# Exploring a minibinder against RlpA

The target is the endolytic peptidoglycan transglycosylase RlpA from Halopseudomonas xinjiangensis.

Target sequence: MALVAACSNEASSNSEPEVRNEEGKASFYSSRLHGRQTASGQKYDQTALTAAHPDLPFGTLVCVTNMRNQRSVMVEINDRGPFTGGRIIDLSRRAAQEIGMINSGSVRVRVRACEEDS

Starting binder sequence: KYEELFKILNEISQPDSEEGFKEMLKRMKKAKKEVFAEGDPYYIRKYKDAYKYYKRRYKKFLKNQ

Backbone model:
Amino acid sequence: MALVAACSNEASSNSEPEVRNEEGKASFYSSRLHGRQTASGQKYDQTALTAAHPDLPFGTLVCVTNMRNQRSVMVEINDRGPFTGGRIIDLSRRAAQEIGMINSGSVRVRVRACEEDS
Amino acid sequence: KYEELFKILNEISQPDSEEGFKEMLKRMKKAKKEVFAEGDPYYIRKYKDAYKYYKRRYKKFLKNQ
Repeated sequence: MALVAACSNEASSNSEPEVRNEEGKASFYSSRLHGRQTASGQKYDQTALTAAHPDLPFGTLVCVTNMRNQRSVMVEINDRGPFTGGRIIDLSRRAAQEIGMINSGSVRVRVRACEEDS
Repeated sequence: KYEELFKILNEISQPDSEEGFKEMLKRMKKAKKEVFAEGDPYYIRKYKDAYKYYKRRYKKFLKNQ
């Protein structure tokens, strides 16, 4: 009886859409980490649109919206973490560039499943 | 390299019984040895954050019993 979603509509499913409308801080990988192995076995590629998430299955596509400027990017989950209480996702450098967060380093974001064409 | 760490990170949200949490702790202790012996600050921090996350989940589980 892990997550009982009887009280919350935004988490009624426990699949990829479970993080739909999740809000919290995002950060991004340091460029020094380029080429390091991620938890999925893939190497972190700072030029790819990827992210770390503590729970979503690897391969899940999510949409991350920078709440400050409303820019969005679609990323594939290929790593685990962050596991700190305030951060909900760590983006590749490329994804952070797409939503304009490089200079600020950490921003509030909304994370949800992407359902545009599928 | 880091195979035990990565397996644990992928499974860290799965325990939902006291036996599952105790088994995960044993696995985390094994992974800790490898992670700290390698000495890479990035994986050490990732392990430490994961361990804190594990403890929060276990504490919450115990409260809900």

All structures and effects described here are model predictions, and none has been tested experimentally.

## Met28Leu

Problem: Binder Met28, in helix 2, has no lasting target contact. Following Met28Leu, how does predicted binding compare with that of the parent, the best design so far?

Solution: It is worse, and the parent stays. The mutant cannot be placed reliably on the target, so contacts offer no explanation.

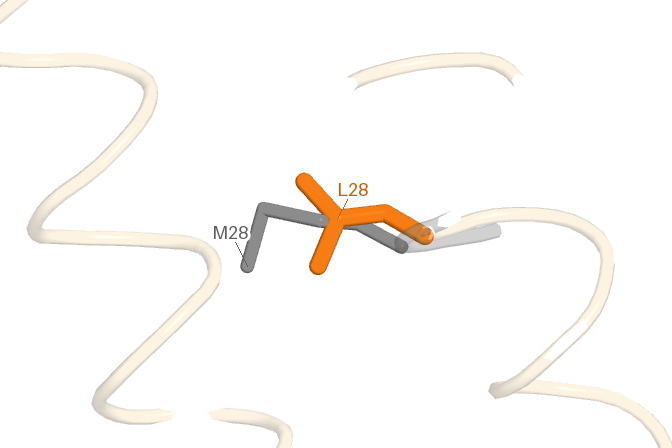
Met28Leu, with the old side chain gray and the new one orange; target residues, otherwise blue, are too distant to appear. The close-ups each come from a single predicted structure, whose polar contacts are dashed; the text counts only contacts that most of the models share.

## Asn10Asp and Ser13Ala

Problem: Binder Asn10, in helix 1, touches target Phe58 and hydrogen-bonds to Arg80. Loop residue Ser13 grazes target Pro54 and Asp55. Is the Asn10Asp, Ser13Ala mutant worth pursuing?

Solution: Not for predicted binding, which is about unchanged, so the parent stays. Asp10 keeps the Phe58 contact and forms a salt bridge with Arg80, while Ala13 rests against Asp55. Their effects may be small or may cancel.

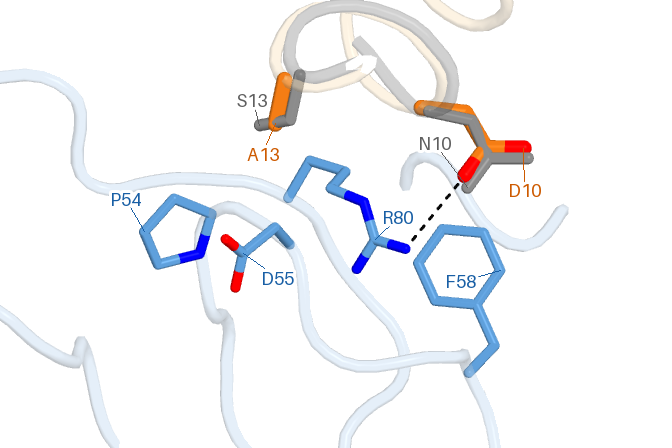
Asn10Asp and Ser13Ala beside target Pro54, Asp55, Phe58 and Arg80.

## Asn10Asp and Met28Leu

Problem: Binder Asn10 meets target Phe58 and Arg80, while Met28 has no regular partner. Is the binder improved by Asn10Asp with Met28Leu?

Solution: It appears not; predicted binding worsens, and the binding arrangement is uncertain. Met28Leu is the likelier cause, since it also hurts alone.

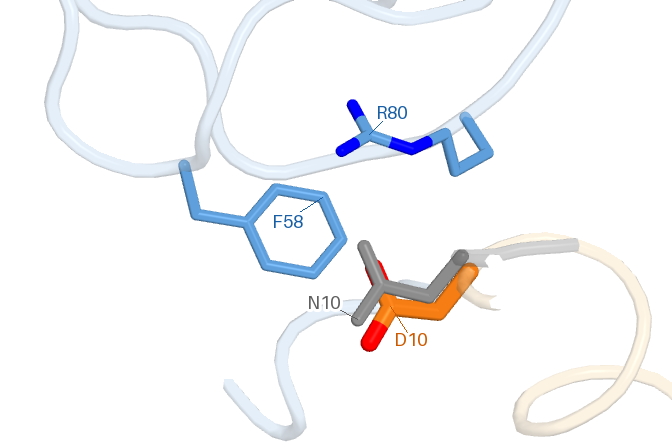
Asn10Asp beside target Phe58 and Arg80.

## Asn10Thr and Tyr42Phe

Problem: Binder Asn10 hydrogen-bonds to target Arg80, and Tyr42, in helix 3, leans on target Leu33. Following Asn10Thr and Tyr42Phe, how does the mutant compare with the parent?

Solution: It is predicted to bind far worse, with no dependable placement. Threonine shortens one polar side chain and phenylalanine removes a hydroxyl from the other; either could matter.

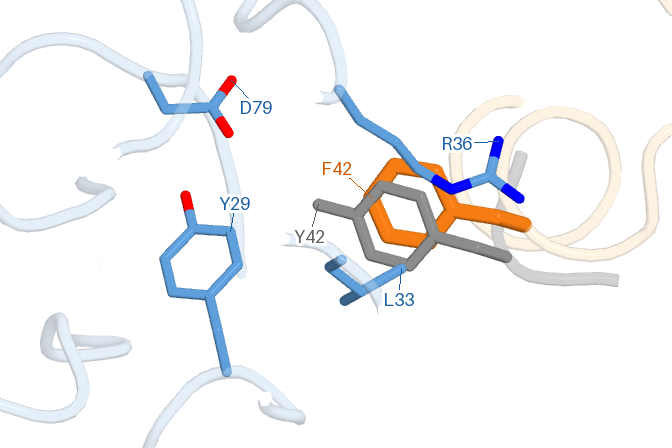
Tyr42Phe among target Tyr29, Leu33, Arg36 and Asp79.

## Phe6Ala and Arg56Glu

Problem: Binder Phe6, in helix 1, covers target Gln37, Thr38 and Ala39. Arg56, in helix 3, brushes target Phe83 and Gly85. Is the Phe6Ala, Arg56Glu mutant worth pursuing?

Solution: No, its modelled binding is worse. Ala6 only skims Gln37 and Ala39, Glu56 holds no contact, and binder Asn10 loses its hydrogen bond to target Arg80. Losing the ring's broad surface plausibly hurts, though the charge reversal may contribute.

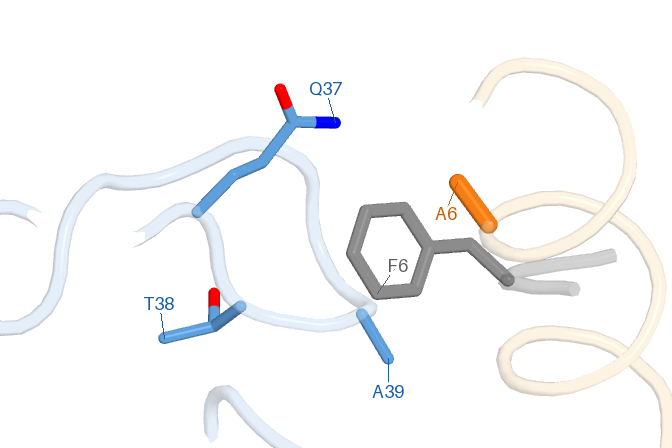
Phe6Ala beside target Gln37, Thr38 and Ala39.

## Ile8Val and Asn10Asp

Problem: In binder helix 1, Ile8 has no persistent target contact, while Asn10 meets target Phe58 and Arg80. Is the binder improved by Ile8Val with Asn10Asp?

Solution: It appears so; predicted binding improves, and this mutant becomes the parent. Val8 stays off the interface, while Asp10 keeps Phe58 and forms a salt bridge with Arg80. Pairing opposite charges is an appealing explanation, but Asn10Asp brought no gain in its earlier combinations, so neither replacement gets sole credit.

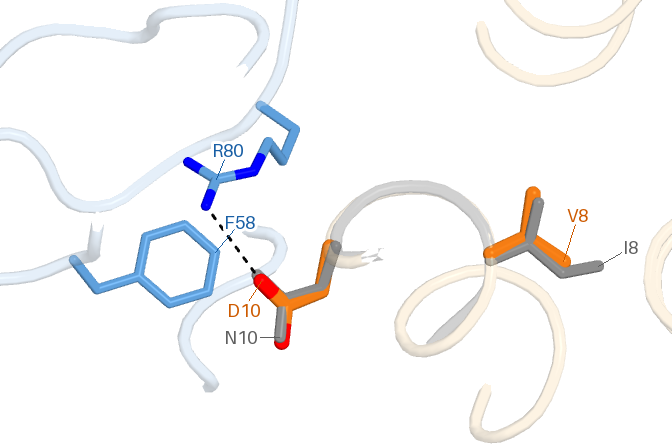
Asn10Asp and Ile8Val, with target Phe58 and Arg80.

## Asp16Lys, Ala37Ser and Glu38Leu

Problem: Binder Asp16, in a loop, and Ala37 and Glu38, in helix 2, lack stable target contacts. Following Asp16Lys, Ala37Ser and Glu38Leu, how does binding compare?

Solution: It is predicted to be better, and all three replacements enter the parent. None of the new residues engages the target, so contacts do not explain the gain. A more positive net charge or an effect on the fold might.

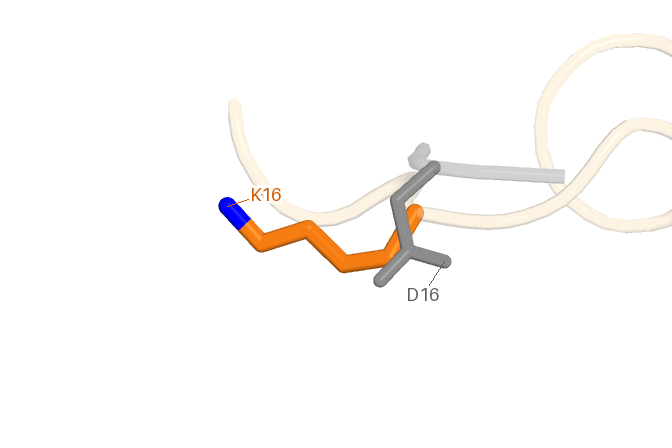
Asp16Lys, with no target residue near enough to draw.

## Gln14Asn

Problem: Binder Gln14 sits in a loop without a regular target partner. Is the Gln14Asn mutant worth pursuing?

Solution: No, it is expected to bind worse. Asn14 also lacks a partner, but binder Asp10 loses its salt bridge to target Arg80, and Ser13 loses the hydrogen bond it makes in the parent to target Pro54's backbone. Binder Tyr53 and Arg57 gain polar links to target Asp55. The shorter side chain may reshape the loop.

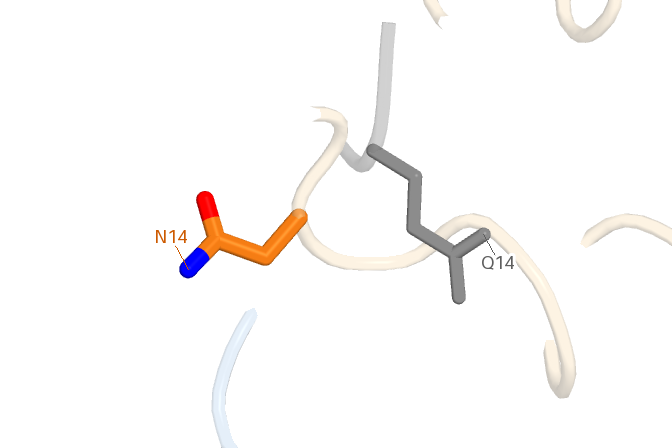
Gln14Asn, with no target residue in drawing range.

## Leu5Phe, Ser13Ala and Glu34Thr

Problem: Binder Ser13 bonds to target Pro54's backbone and touches Asp55. Leu5 (helix 1) and Glu34 (helix 2) have no lasting contacts. Is the binder improved by Leu5Phe, Ser13Ala and Glu34Thr?

Solution: It appears not; predicted binding worsens greatly. None of the new residues holds the target, binder Leu9 and Ile12 leave target Phe83, and Asp10 loses its salt bridge. Removing the serine hydroxyl may release an anchor, though it is not isolated here.

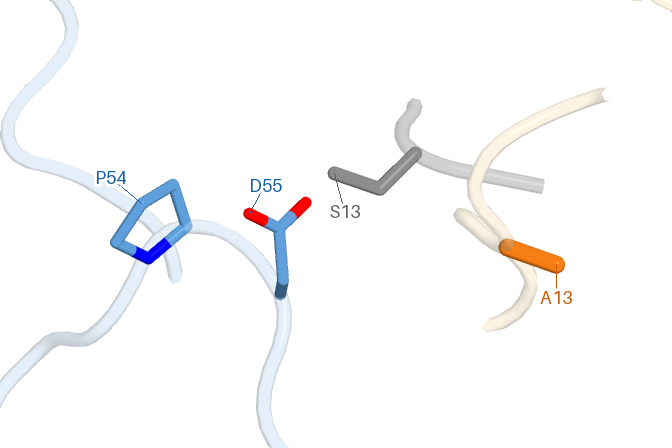
Ser13Ala beside target Pro54 and Asp55.

## Ser13Ala and Phe61Trp

Problem: Binder Ser13 meets target Pro54 and Asp55, while Phe61, in helix 3, lies off the interface. Following Ser13Ala and Phe61Trp, how does the mutant compare?

Solution: Its computed binding is worse. Neither new residue holds the target, and binder Leu9, Asp10 and Ile12 lose the same contacts again. Binder Tyr53 gains a bond to target Asp55, and Tyr54 reaches target Pro54 and Phe83. The repeated losses suggest that this parent depends on Ser13, although alanine was tolerated earlier alongside Asn10Asp.

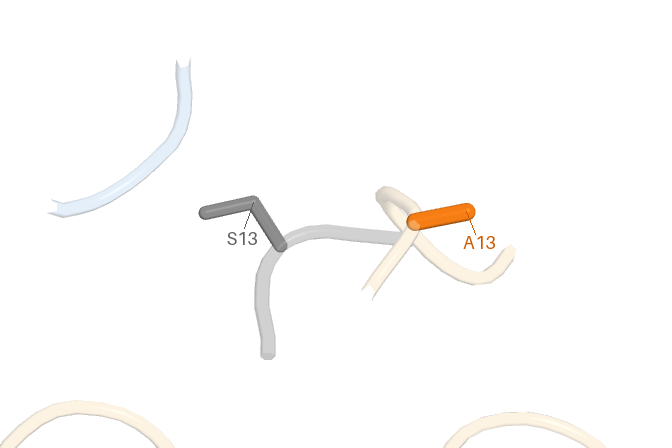
Ser13Ala, with the parent overlaid on the new pose and no target residue close enough to draw.

## Leu9Ile, Tyr42Arg and Tyr53Phe

Problem: Binder Leu9, in helix 1, nestles among target Ala39, Arg80 and Phe83. In helix 3, Tyr42 touches target Leu33 and Arg36, and Tyr53 touches Phe83. Is the Leu9Ile, Tyr42Arg, Tyr53Phe mutant worth pursuing?

Solution: No, predicted binding is far worse, and no trustworthy arrangement emerges. Arginine may be repelled by target Arg36, but three packing residues change at once.

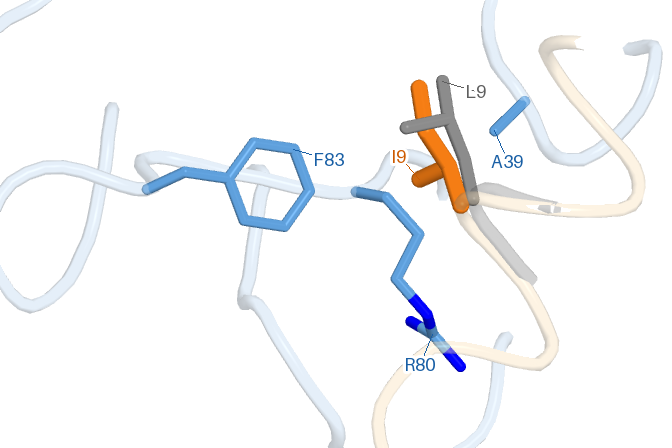
Leu9Ile overlaid on the parent's pose, with target Ala39, Arg80 and Phe83.

## Phe6His

Problem: Binder Phe6 lies across target Gln37, Thr38 and Ala39. Is the binder improved by Phe6His?

Solution: It appears not; modelled binding worsens. His6 still touches Gln37 and Ala39 and hydrogen-bonds to Thr38's backbone. That bond apparently cannot make up for a smaller, more polar ring.

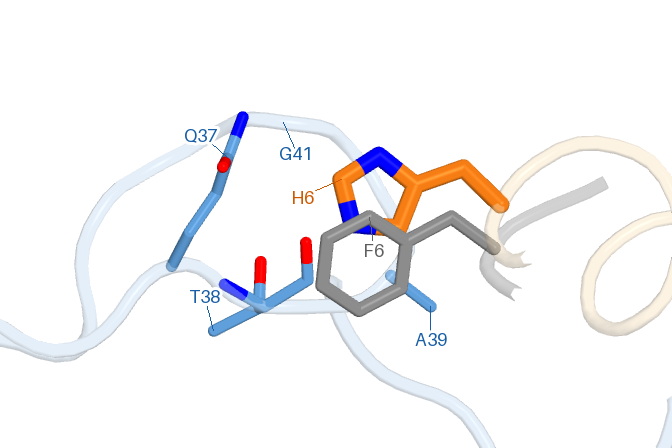
Phe6His beside target Gln37, Thr38, Ala39 and Gly41.

## Phe6Tyr and Tyr53Met

Problem: Binder Phe6 covers target Gln37 through Ala39, and Tyr53 meets target Phe83. Following Phe6Tyr and Tyr53Met, how does binding compare?

Solution: It is predicted to be far worse, and the mutant has no reliable placement. The added hydroxyl may crowd position 6, or methionine may poorly replace a ring against Phe83.

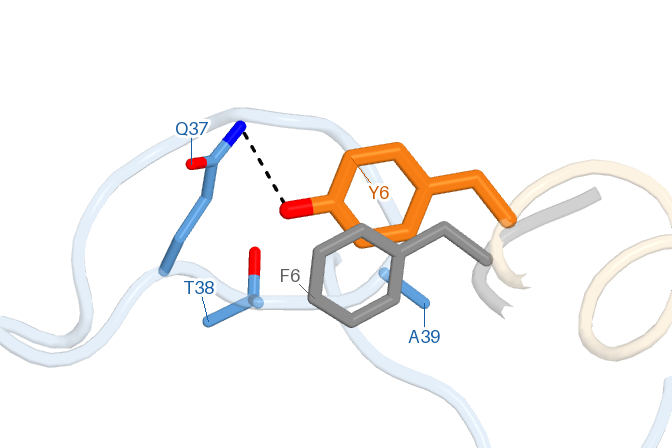
Phe6Tyr beside target Gln37, Thr38 and Ala39.

## Leu9Asp

Problem: Binder Leu9 contacts target Ala39, Arg80 and Phe83, and its backbone hydrogen-bonds to Arg80. Is the Leu9Asp mutant worth pursuing?

Solution: No, it is expected to bind far worse. The binder shifts, with Asp9 meeting target Pro57 and Phe58 and forming a salt bridge with Arg80. Binder Phe6 leaves target Gln37 and Thr38. A charge probably cannot occupy leucine's hydrophobic site, even with an arginine nearby.

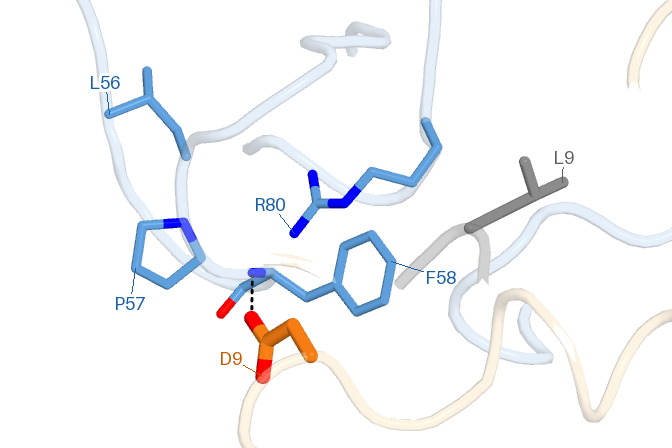
Leu9Asp, with the parent overlaid on the new pose, near target Leu56, Pro57, Phe58 and Arg80.

## Tyr43Phe, Lys46Leu and Arg56Asn

Problem: In binder helix 3, Tyr43, Lys46 and Arg56 hydrogen-bond to the target backbone at Gln37, Arg80 and Phe83, respectively. Lys46 also pairs with target Asp79. Is the binder improved by Tyr43Phe, Lys46Leu and Arg56Asn?

Solution: It appears not; predicted binding falls sharply. Phe43 only grazes target Arg36 and Gln37, Leu46 rests on Phe83, and Asn56 has no stable partner. Losing those polar links together probably outweighs the leucine's packing.

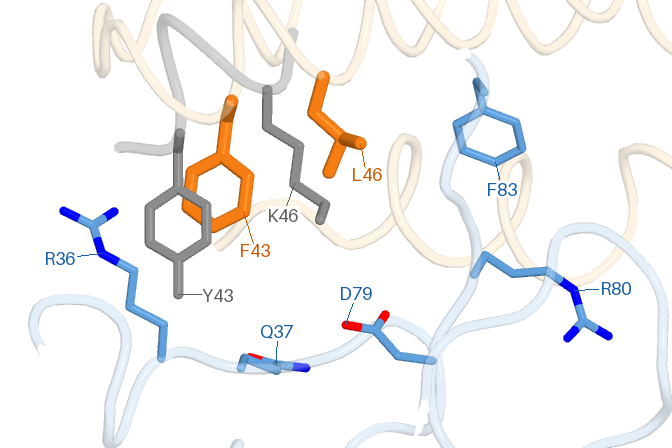
Lys46Leu and Tyr43Phe with target Arg36, Gln37, Asp79, Arg80 and Phe83.

## Leu5Phe

Problem: Binder Leu5, in helix 1, has no persistent target contact. Following Leu5Phe alone, how does the mutant compare?

Solution: It is predicted to bind better and becomes the parent. Phe5 also stays off the interface, and binder Lys46 loses its salt bridge to target Asp79, so contacts do not explain the gain. The earlier combination with Ser13Ala and Glu34Thr evidently hid a useful replacement.

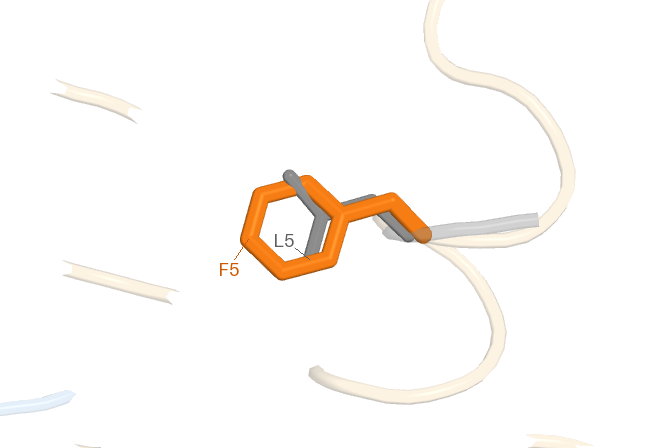
Leu5Phe, with no target residue near enough to show.

## Phe6Gln

Problem: Binder Phe6 still covers target Gln37, Thr38 and Ala39. Is the Phe6Gln mutant worth pursuing?

Solution: No, computed binding is worse. Gln6 hydrogen-bonds to Gln37 and Ala39's backbone, binder Lys46 regains target Asp79, and Asp49 reaches target Phe83. As with histidine, polar bonds seem a poor trade for the phenyl ring.

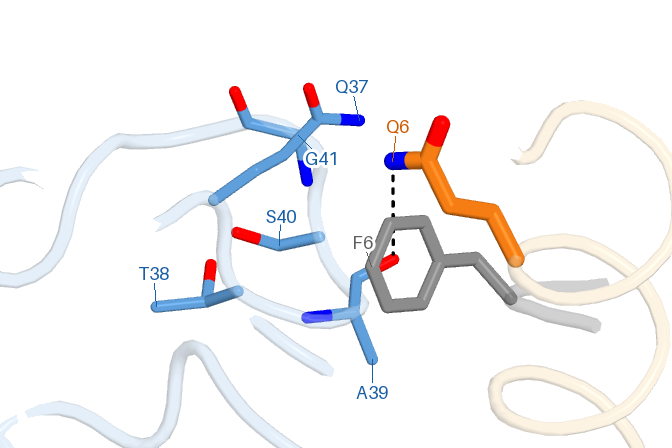
Phe6Gln beside target Gln37 through Gly41.

## Leu9Gln and Ile12Lys

Problem: Binder Leu9 touches target Ala39, Arg80 and Phe83, and loop residue Ile12 also touches Phe83. Is the binder improved by Leu9Gln with Ile12Lys?

Solution: It appears not; predicted binding is far worse. Gln9 keeps Ala39 and Arg80, Lys12 brushes target Asp55, and neither holds Phe83. Binder Asp10 and Ser13 lose their polar links, although Lys46, Tyr53 and Arg57 gain others. Stripping hydrophobic cover from Phe83 is a likely cause.

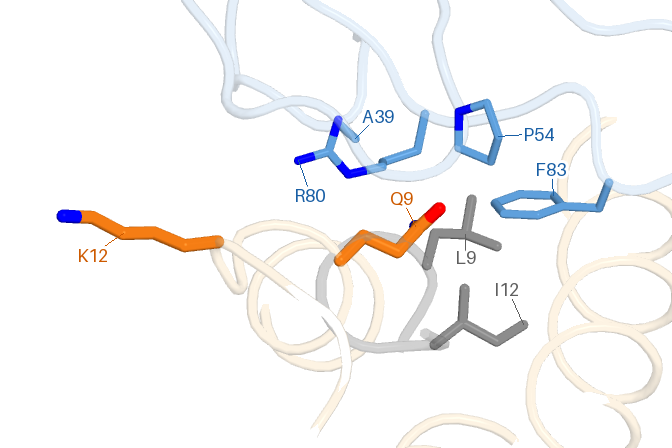
Leu9Gln and Ile12Lys with target Ala39, Pro54, Arg80 and Phe83.

## What RlpA wants from a binder

The best design carries Leu5Phe, Ile8Val, Asn10Asp, Asp16Lys, Ala37Ser and Glu38Leu. It is predicted to bind far better than the start, with a confidently modelled interface, yet Asp10 is its only new residue in steady contact with the target.

Final sequence: KYEEFFKVLDEISQPKSEEGFKEMLKRMKKAKKEVFSLGDPYYIRKYKDAYKYYKRRYKKFLKNQ

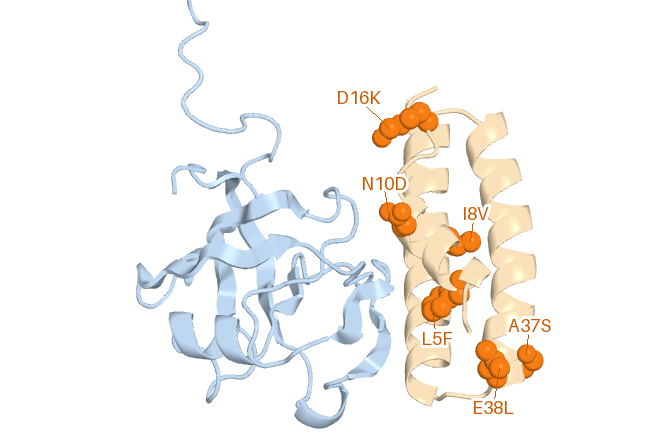
The final complex, with the target pale blue, the binder pale orange and side chains that differ from the start as orange spheres.

The predictions favor a hydrophobic center: binder Phe6 across target Gln37 through Ala39, with Leu9, Ile12, Ala50 and Tyr53 around target Phe83. Binder Tyr42 adds a ring against target Leu33 and Arg36.

Around that center, the favored design pairs acidic binder residues with target arginines, Asp10 with Arg80 and Asp40 with Arg36. Binder Ser13, Tyr43, Lys46 and Arg56 supply hydrogen bonds to the target backbone, although none was replaced alone.

The predictions argue against small or polar replacements for Phe6, a charge at position 9, shortening Gln14, Met28Leu, and combinations that remove those backbone bonds. They favor preserving the packing over trading it for new polar contacts, and exploring positions outside the interface one at a time.